Engineer: The target is the Ig-like V-type domain of mouse cell adhesion molecule CEACAM5: QVKIESLPRNVAVGKSVLFLVHNFPEVFRAFSWYKPAYKSHTSKIVEYHRFTDSATVGAAYRGIEVIFTNGSMVMIDVTEDDAGFYMLEILREDFKVEKAYVQLHVN

The starting nanobody is: EVQLVESGGGLVQPGGSLTLSCAASGFPLSGMVVAWYRQAPGKKRELVAFITPGGFKVYMDSVKGRFTISRDNAKNSVYLQMNSLRAEDTAVYYCAALPLSTLDVSWGQGTLVTVSS

Modelled complex:
């Protein structure tokens, strides 16, 4: 089961945080990050497509988000407004959708 | 002491090309995520492209197909090849290096790219 760890758990304003993803599937079609933590056109931060090896930014993208092929995401220079719940959605090879959640605490 | 130095910016006509370089001194880039960001006047800094230690590359839609990021660990450098330049690509371009062990981002000073006839 996919799990997300926030490193650090509490991030100071102006610092960076890693959402480290554990148990990410070896084979997948796409993944997307959302804030707030539900699927909508206004909450999508970024989507990665494995077939094209490319990313598409969504309406919630702030230009601070760096993603990795294992689903992990770094946010650089966070602000108080970045606090809250994030969702990672994974479209698996068999088209099943897997979701995982993480909360960012900003001091 | 870690330093990142961008170079290769300049004035170019629409449709032209430039190669930006980001060279590091004081520690190796080989274990780091390296990203190119840009900031146009009056706009927020935005991600352009990044490359991971393993060679994974991501491009924002606005530059995909026109820009190529690459890494040369022997030269401790990362490059951004910019082709088919447009006026909206005018910005100061910054190199950022992110060690995954500390997450302490290092930024270069920036290099100006102006696309204008």
């Amino acid at each position: 089961q996919v799990k997300i760890e926030s490193l650090p758990r509490n991030v100071a304003v102006g610092k960076s945080v890693l959402f480290l993803v554990h148990n990410f599937p070896e084979v997948f079609r796409a993944f997307s990050w959302y804030k707030p933590a539900y699927k909508s056109h206004t909450s999508k931060i970024v989507e990665y497509h494995r077939f094209t090896d490319s990313a598409t930014v969504g309406a919630a993208y702030r230009g601070i988000e760096v993603i990795f092929t294992n689903g992990s995401m770094v946010m650089i220079d966070v602000t108080e407004d970045d606090a809250g719940f994030y969702m990672l959605e994974i479209l698996r090879e068999d088209f099943k959708v897997e979701k995982a959640y993480v909360q960012l605490h900003v001091n | 002491e870690v330093q990142l130095v961008e170079s290769g910016g300049g004035l170019v006509q629409p449709g032209g090309s430039l190669t930006l370089s980001c060279a590091a001194s004081g520690f190796p880039l080989s274990g780091m995520v390296v990203a190119w960001y840009r900031q146009a006047p009056g706009k927020k800094r935005e991600l352009v492209a990044f490359i991971t230690p393993g060679g994974f590359k991501v491009y924002m839609d606005s530059v995909k197909g026109r820009f190529t990021i690459s890494r040369d660990n022997a030269k401790n450098s990362v490059y951004l090849q910019m082709n088919s330049l447009r006026a909206e690509d005018t910005a100061v371009y910054y190199c950022a290096a992110l060690p995954l062990s500390t997450l302490d981002v290092s930024w270069g000073q920036g290099t100006l790219v102006t696309v204008s006839s």

Analyst: All structures and binding changes here come from computational prediction, not measurement.

Engineer: With each chain numbered sequentially, the first round is F56L in the binder's CDR2, where phenylalanine lies against target Y48, D53 and T69. What happens?

Analyst: F56L is predicted to improve binding and is carried forward. Leucine keeps target Y48 and exchanges D53 and T69 for I67. A smaller hydrophobic side chain probably fits better against these two strand residues.

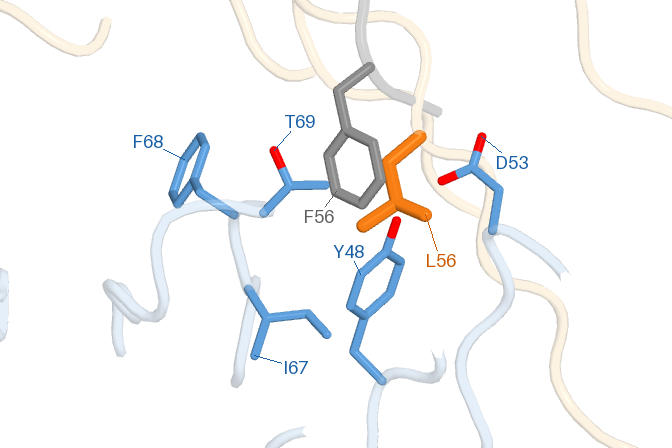
F56L is shown with the old side chain gray, the new one orange, and target residues including Y48, D53, I67 and T69 blue. Dashes in these pictures mark polar contacts in a single prediction; the description keeps to bonds found in a majority of the models.

Engineer: What about F50M, at a CDR2 residue that rests on target V66?

Analyst: This is expected to be a much weaker binder than the best design so far. Methionine still reaches V66, but binder T52 loses target F68. The rigid ring may help hold this part of the interface in place.

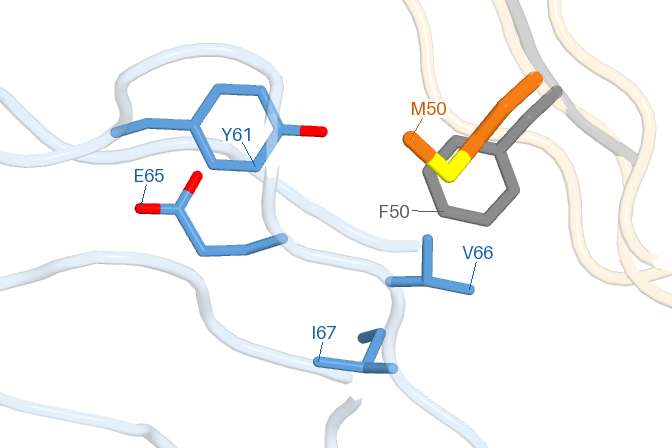
F50M is shown with target Y61, E65, V66 and I67.

Engineer: In CDR3, L103 touches target S16, V17 and V74, with a backbone hydrogen bond to S16. How does L103I fare?

Analyst: It is predicted to impair binding severely, and no reliable bound arrangement emerges. Isoleucine is just as large but branches closer to the backbone, which may disturb the local fit and the hydrogen bond.

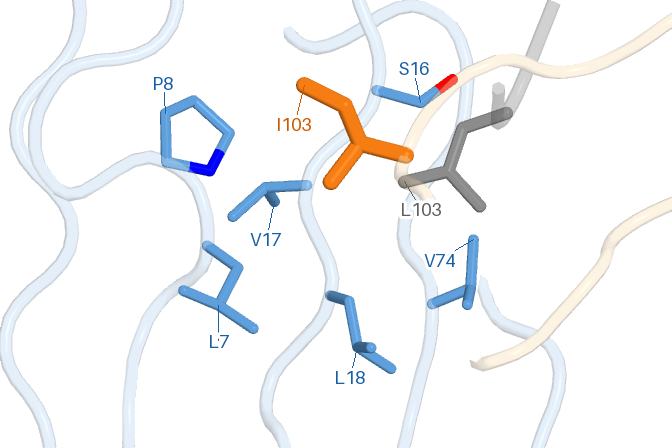
L103I appears near target S16, V17, L18 and V74.

Engineer: Binder L56 now sits against target Y48 and I67. What does L56W do?

Analyst: A much weaker binder is expected, and its placement is uncertain. Since leucine also outperforms phenylalanine here, the still larger tryptophan is probably too bulky.

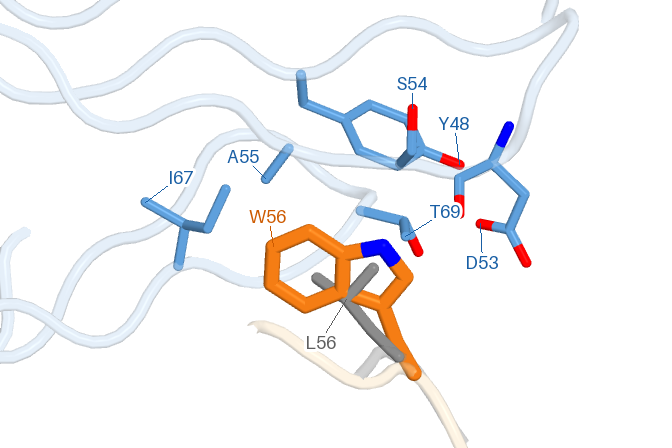
L56W is overlaid on the earlier design's pose, near target Y48, D53 and I67.

Engineer: And L56R, replacing that same contact with target Y48 and I67?

Analyst: Arginine is predicted to impair binding greatly, so leucine stays. There is no dependable pose, but a long, charged side chain likely suits this hydrophobic contact poorly, even with acidic target D53 nearby.

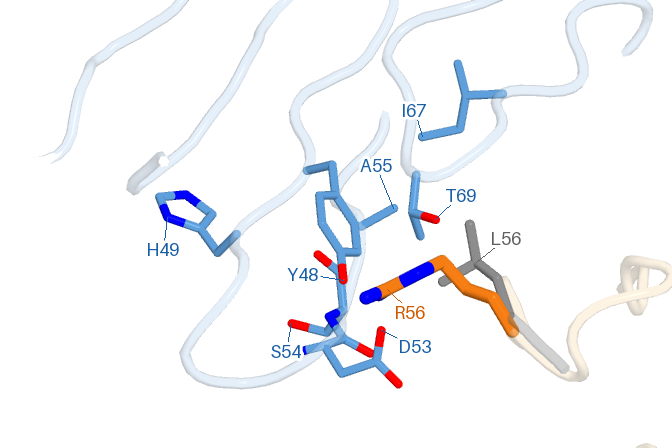
L56R is overlaid on the earlier design's pose, near target Y48, D53 and I67.

Engineer: V105 in CDR3 leans on target I76. What follows from V105N?

Analyst: The variant is expected to be a far weaker binder, with no trustworthy contacts to describe. Asparagine is close to valine in size, so the likely problem is a polar amide facing a side chain that offers it no hydrogen bonds.

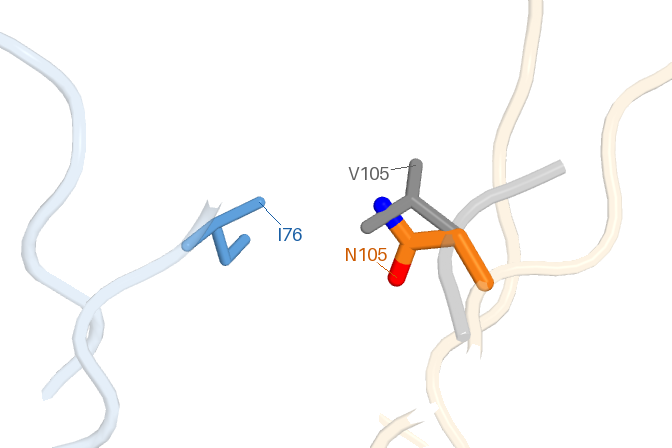
V105N is shown beside target I76.

Engineer: L100, also in CDR3, meets target F68. How does L100F compare?

Analyst: It is predicted to impair binding sharply, and the complex becomes uncertain. Two aromatic rings can pack well, but only with suitable room and orientation, which this spot may lack.

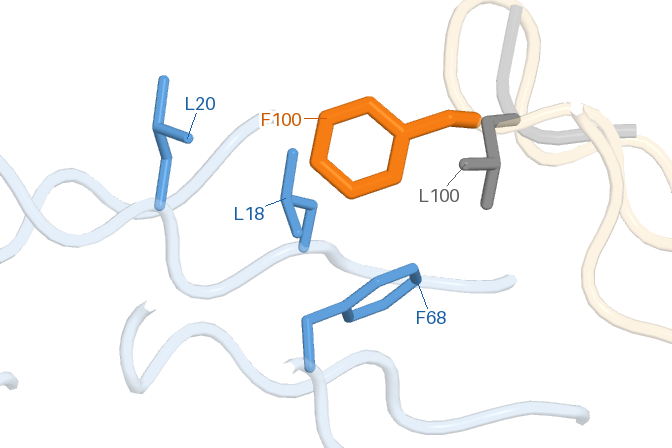
L100F appears with target L18, L20 and F68.

Engineer: P53 in CDR2 only grazes target F68. What about P53Y?

Analyst: That is expected to be a weaker binder. Tyrosine makes fuller contact with F68, but binder L98 loses target I76 and binder L103 loses target V74. The local gain may come at the price of shifting CDR3.

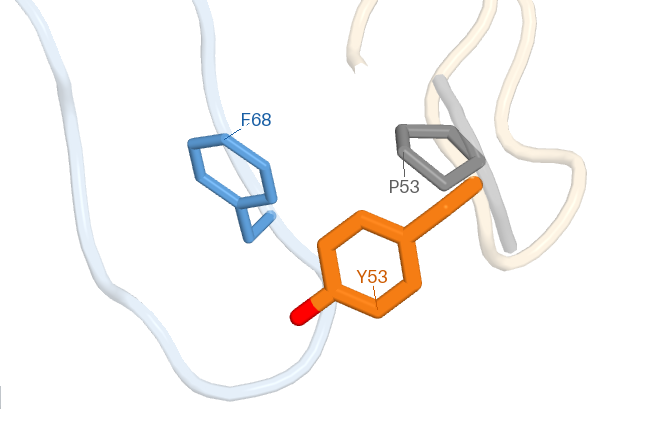
P53Y is shown beside target F68.

Engineer: L98 in CDR3 spans target V74 and I76. What happens with L98I?

Analyst: The mutation is predicted to impair binding. Isoleucine keeps I76 but loses V74, suggesting that leucine's branching, farther from the backbone, lets it cover both.

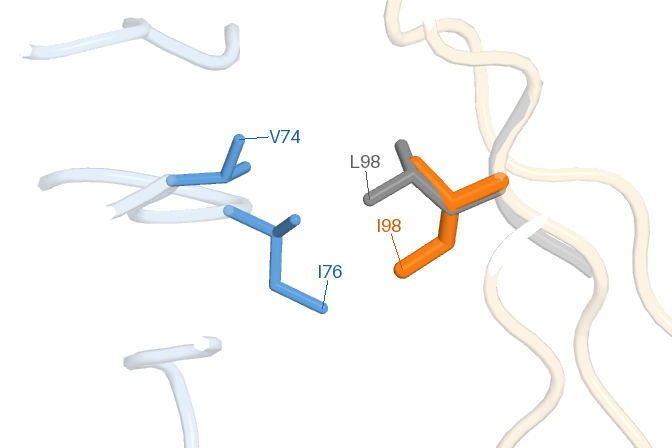
L98I is shown with target V74 and I76.

Engineer: And L98S, at that same contact with target V74 and I76?

Analyst: Serine is expected to give a much weaker binder, which cannot be placed with confidence. Being short and polar, it probably gives up even the hydrophobic contact that isoleucine retains.

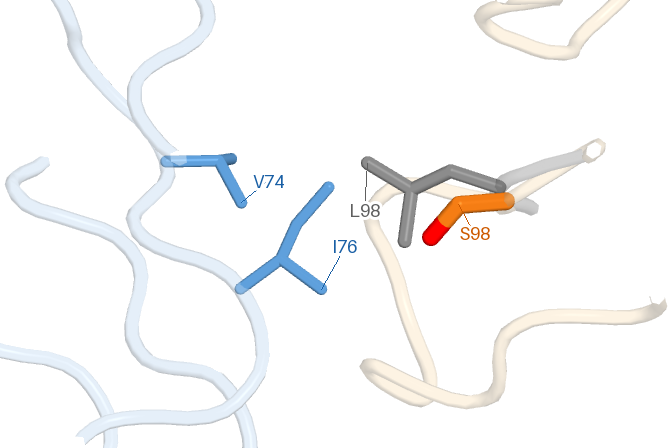
L98S is overlaid on the earlier design's pose, beside target V74 and I76.

Engineer: V58 in CDR2 just brushes target A55. How does V58L do?

Analyst: It is predicted to improve binding greatly, making F56L+V58L the best design so far. Leucine settles against target V57 and Y61, although binder L103 loses target V74. The extra carbon seems to bring a hydrophobic patch within reach.

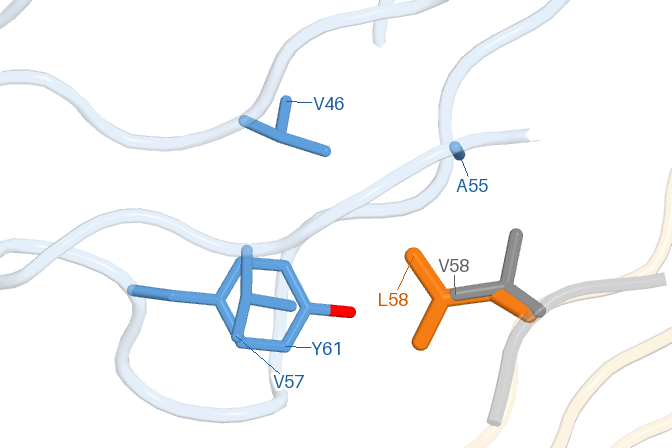
V58L appears with target V46, A55, V57 and Y61.

Engineer: On that background, F50L replaces the binder ring lying on target V66. What is the result?

Analyst: A far weaker binder is expected, without a well-defined pose. Neither methionine nor leucine stands in for phenylalanine, so this position appears to need the ring's broad, flat shape as well as its hydrophobicity.

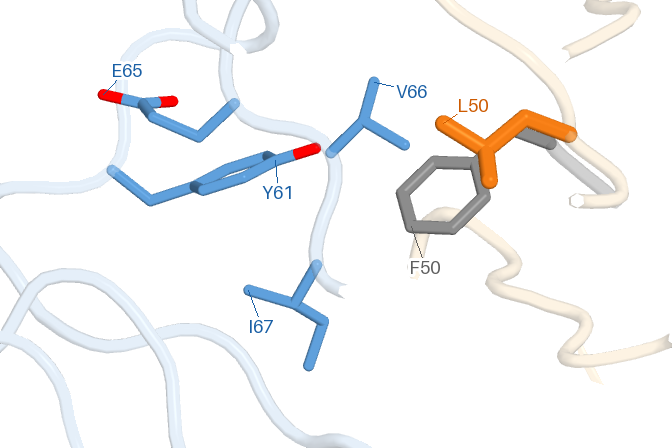
F50L is shown with target Y61, E65, V66 and I67.

Engineer: V33 in CDR1 contacts target V66 and F68. What does V33K do?

Analyst: Lysine is predicted to impair binding severely, and no convincing complex forms in the model. It would probably crowd these nonpolar strand residues and bury a charge against them.

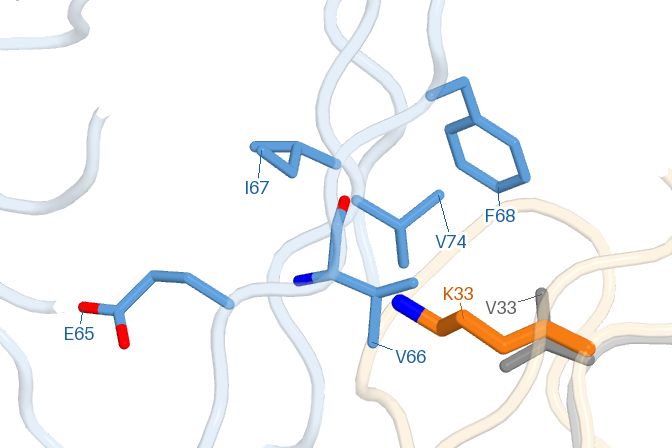
V33K is overlaid on the earlier design's pose, near target E65, V66 and F68.

Engineer: Its binder neighbor V34 has no consistent contact with the target. What about V34F?

Analyst: Predicted binding is about the same, and the mutation is not kept. Phenylalanine makes no steady contact either, and binder L103 loses its packing against target S16. Position 34 likely faces away from the interface.

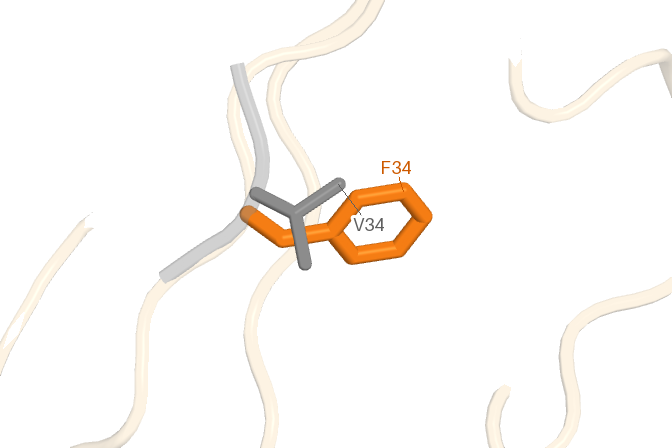
V34F is shown with no target residue close enough to draw.

Engineer: Binder L58 rests on target V57 and Y61. How does L58R fare?

Analyst: It is expected to be a much weaker binder, and its contacts cannot be assigned reliably. Arginine has ample reach, but its charged end is probably a poor match for the patch that leucine covers.

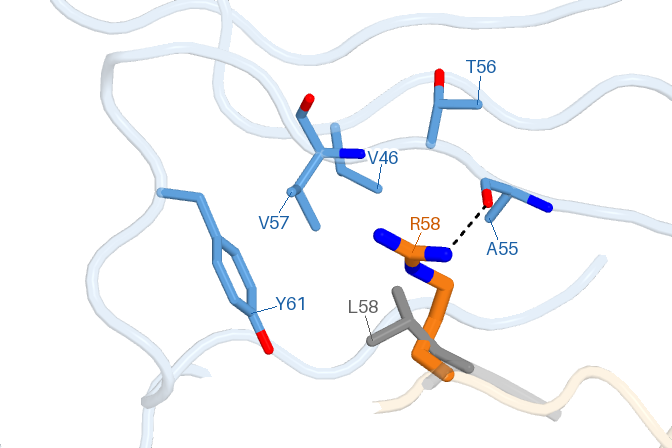
L58R appears with target V46, A55, V57 and Y61.

Engineer: T52 in CDR2 sits against target F68. What comes of T52L?

Analyst: It is predicted to impair binding greatly. Leucine still touches F68, but binder L56 loses target I67. The larger side chain may displace the loop, or the loop may depend on threonine's hydroxyl for its shape.

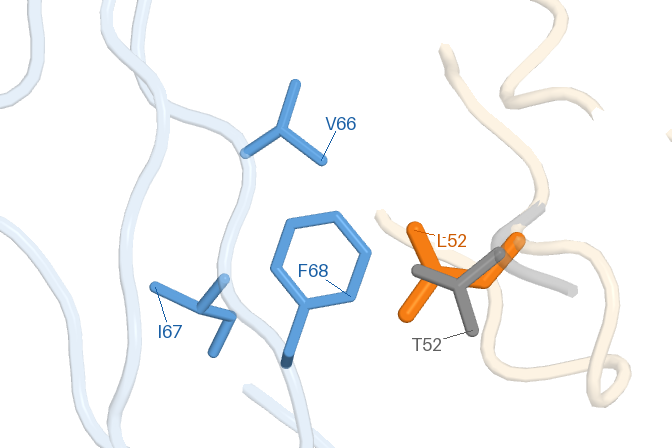
T52L is shown with target V66, I67 and F68.

Engineer: P99 in CDR3 makes no lasting contact with the target. What happens with P99V?

Analyst: P99V is predicted to improve binding and joins the best design so far. Valine has no steady target contact either, so the contacts do not explain the gain. Removing proline's backbone constraint might help the flanking binder residues L98 and L100 settle.

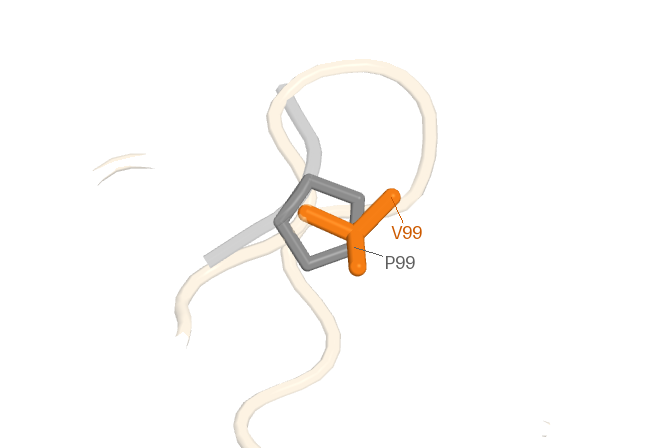
P99V is shown with no target residue close enough to draw.

Engineer: What about L58Y, replacing the binder leucine on target V57 and Y61?

Analyst: Tyrosine is expected to make a far weaker binder, with no reliable placement. Taken with valine and arginine, this suggests that the site suits a medium-sized nonpolar side chain, and that tyrosine is too bulky or too polar at its tip.

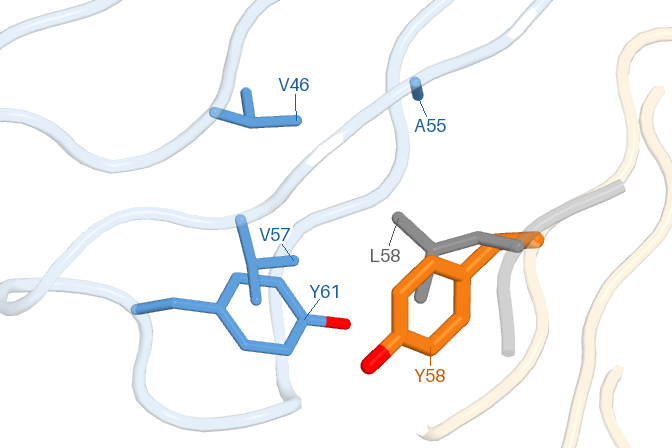
L58Y appears with target V46, A55, V57 and Y61.

Engineer: Which design is best overall?

Analyst: F56L+V58L+P99V, which has a confidently modelled interface and is expected to be a much stronger binder than the start: EVQLVESGGGLVQPGGSLTLSCAASGFPLSGMVVAWYRQAPGKKRELVAFITPGGLKLYMDSVKGRFTISRDNAKNSVYLQMNSLRAEDTAVYYCAALVLSTLDVSWGQGTLVTVSS

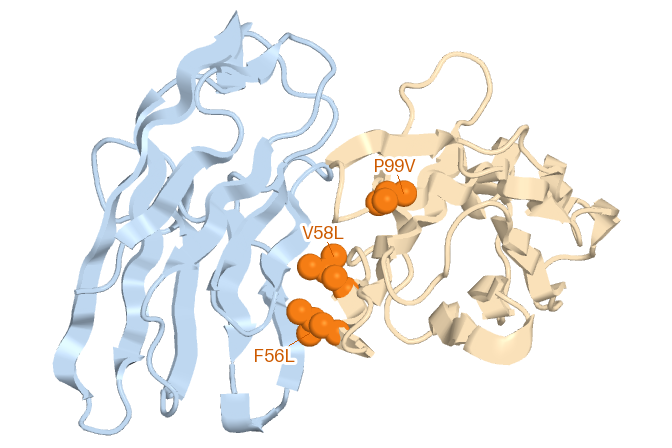
The whole final complex is shown with the target pale blue, the binder pale orange, and side chains that differ from the start as orange spheres.

Engineer: What does this target want from a binder?

Analyst: The predictions favor closely fitted hydrophobic side chains across the target's strands and adjoining loops. In CDR2, that means leucine at 56 against target Y48 and I67, leucine at 58 against target V57 and Y61, and phenylalanine at 50 on target V66. Binder V33 also covers V66, and joins binder T52 and L100 around target F68.

In CDR3, they favor L98 across target V74 and I76, V105 on target I76, and valine over proline at 99. Binder L103 lies along target S16, V17 and L18, with a backbone hydrogen bond to S16. In the framework, L47 and M60 touch target Y61, and binder Y37 hydrogen-bonds to the backbone of target G63, though no round tests these three positions.

The predictions argue against positive charge at binder positions 33, 56 and 58, small polar residues at 98 and 105, and aromatic rings at 53, 56, 58 and 100. They also disfavor removing the ring at 50 or putting leucine at 52. Shape appears to matter along with hydrophobicity, since even exchanging leucine for isoleucine at 98 or 103 is predicted to impair binding.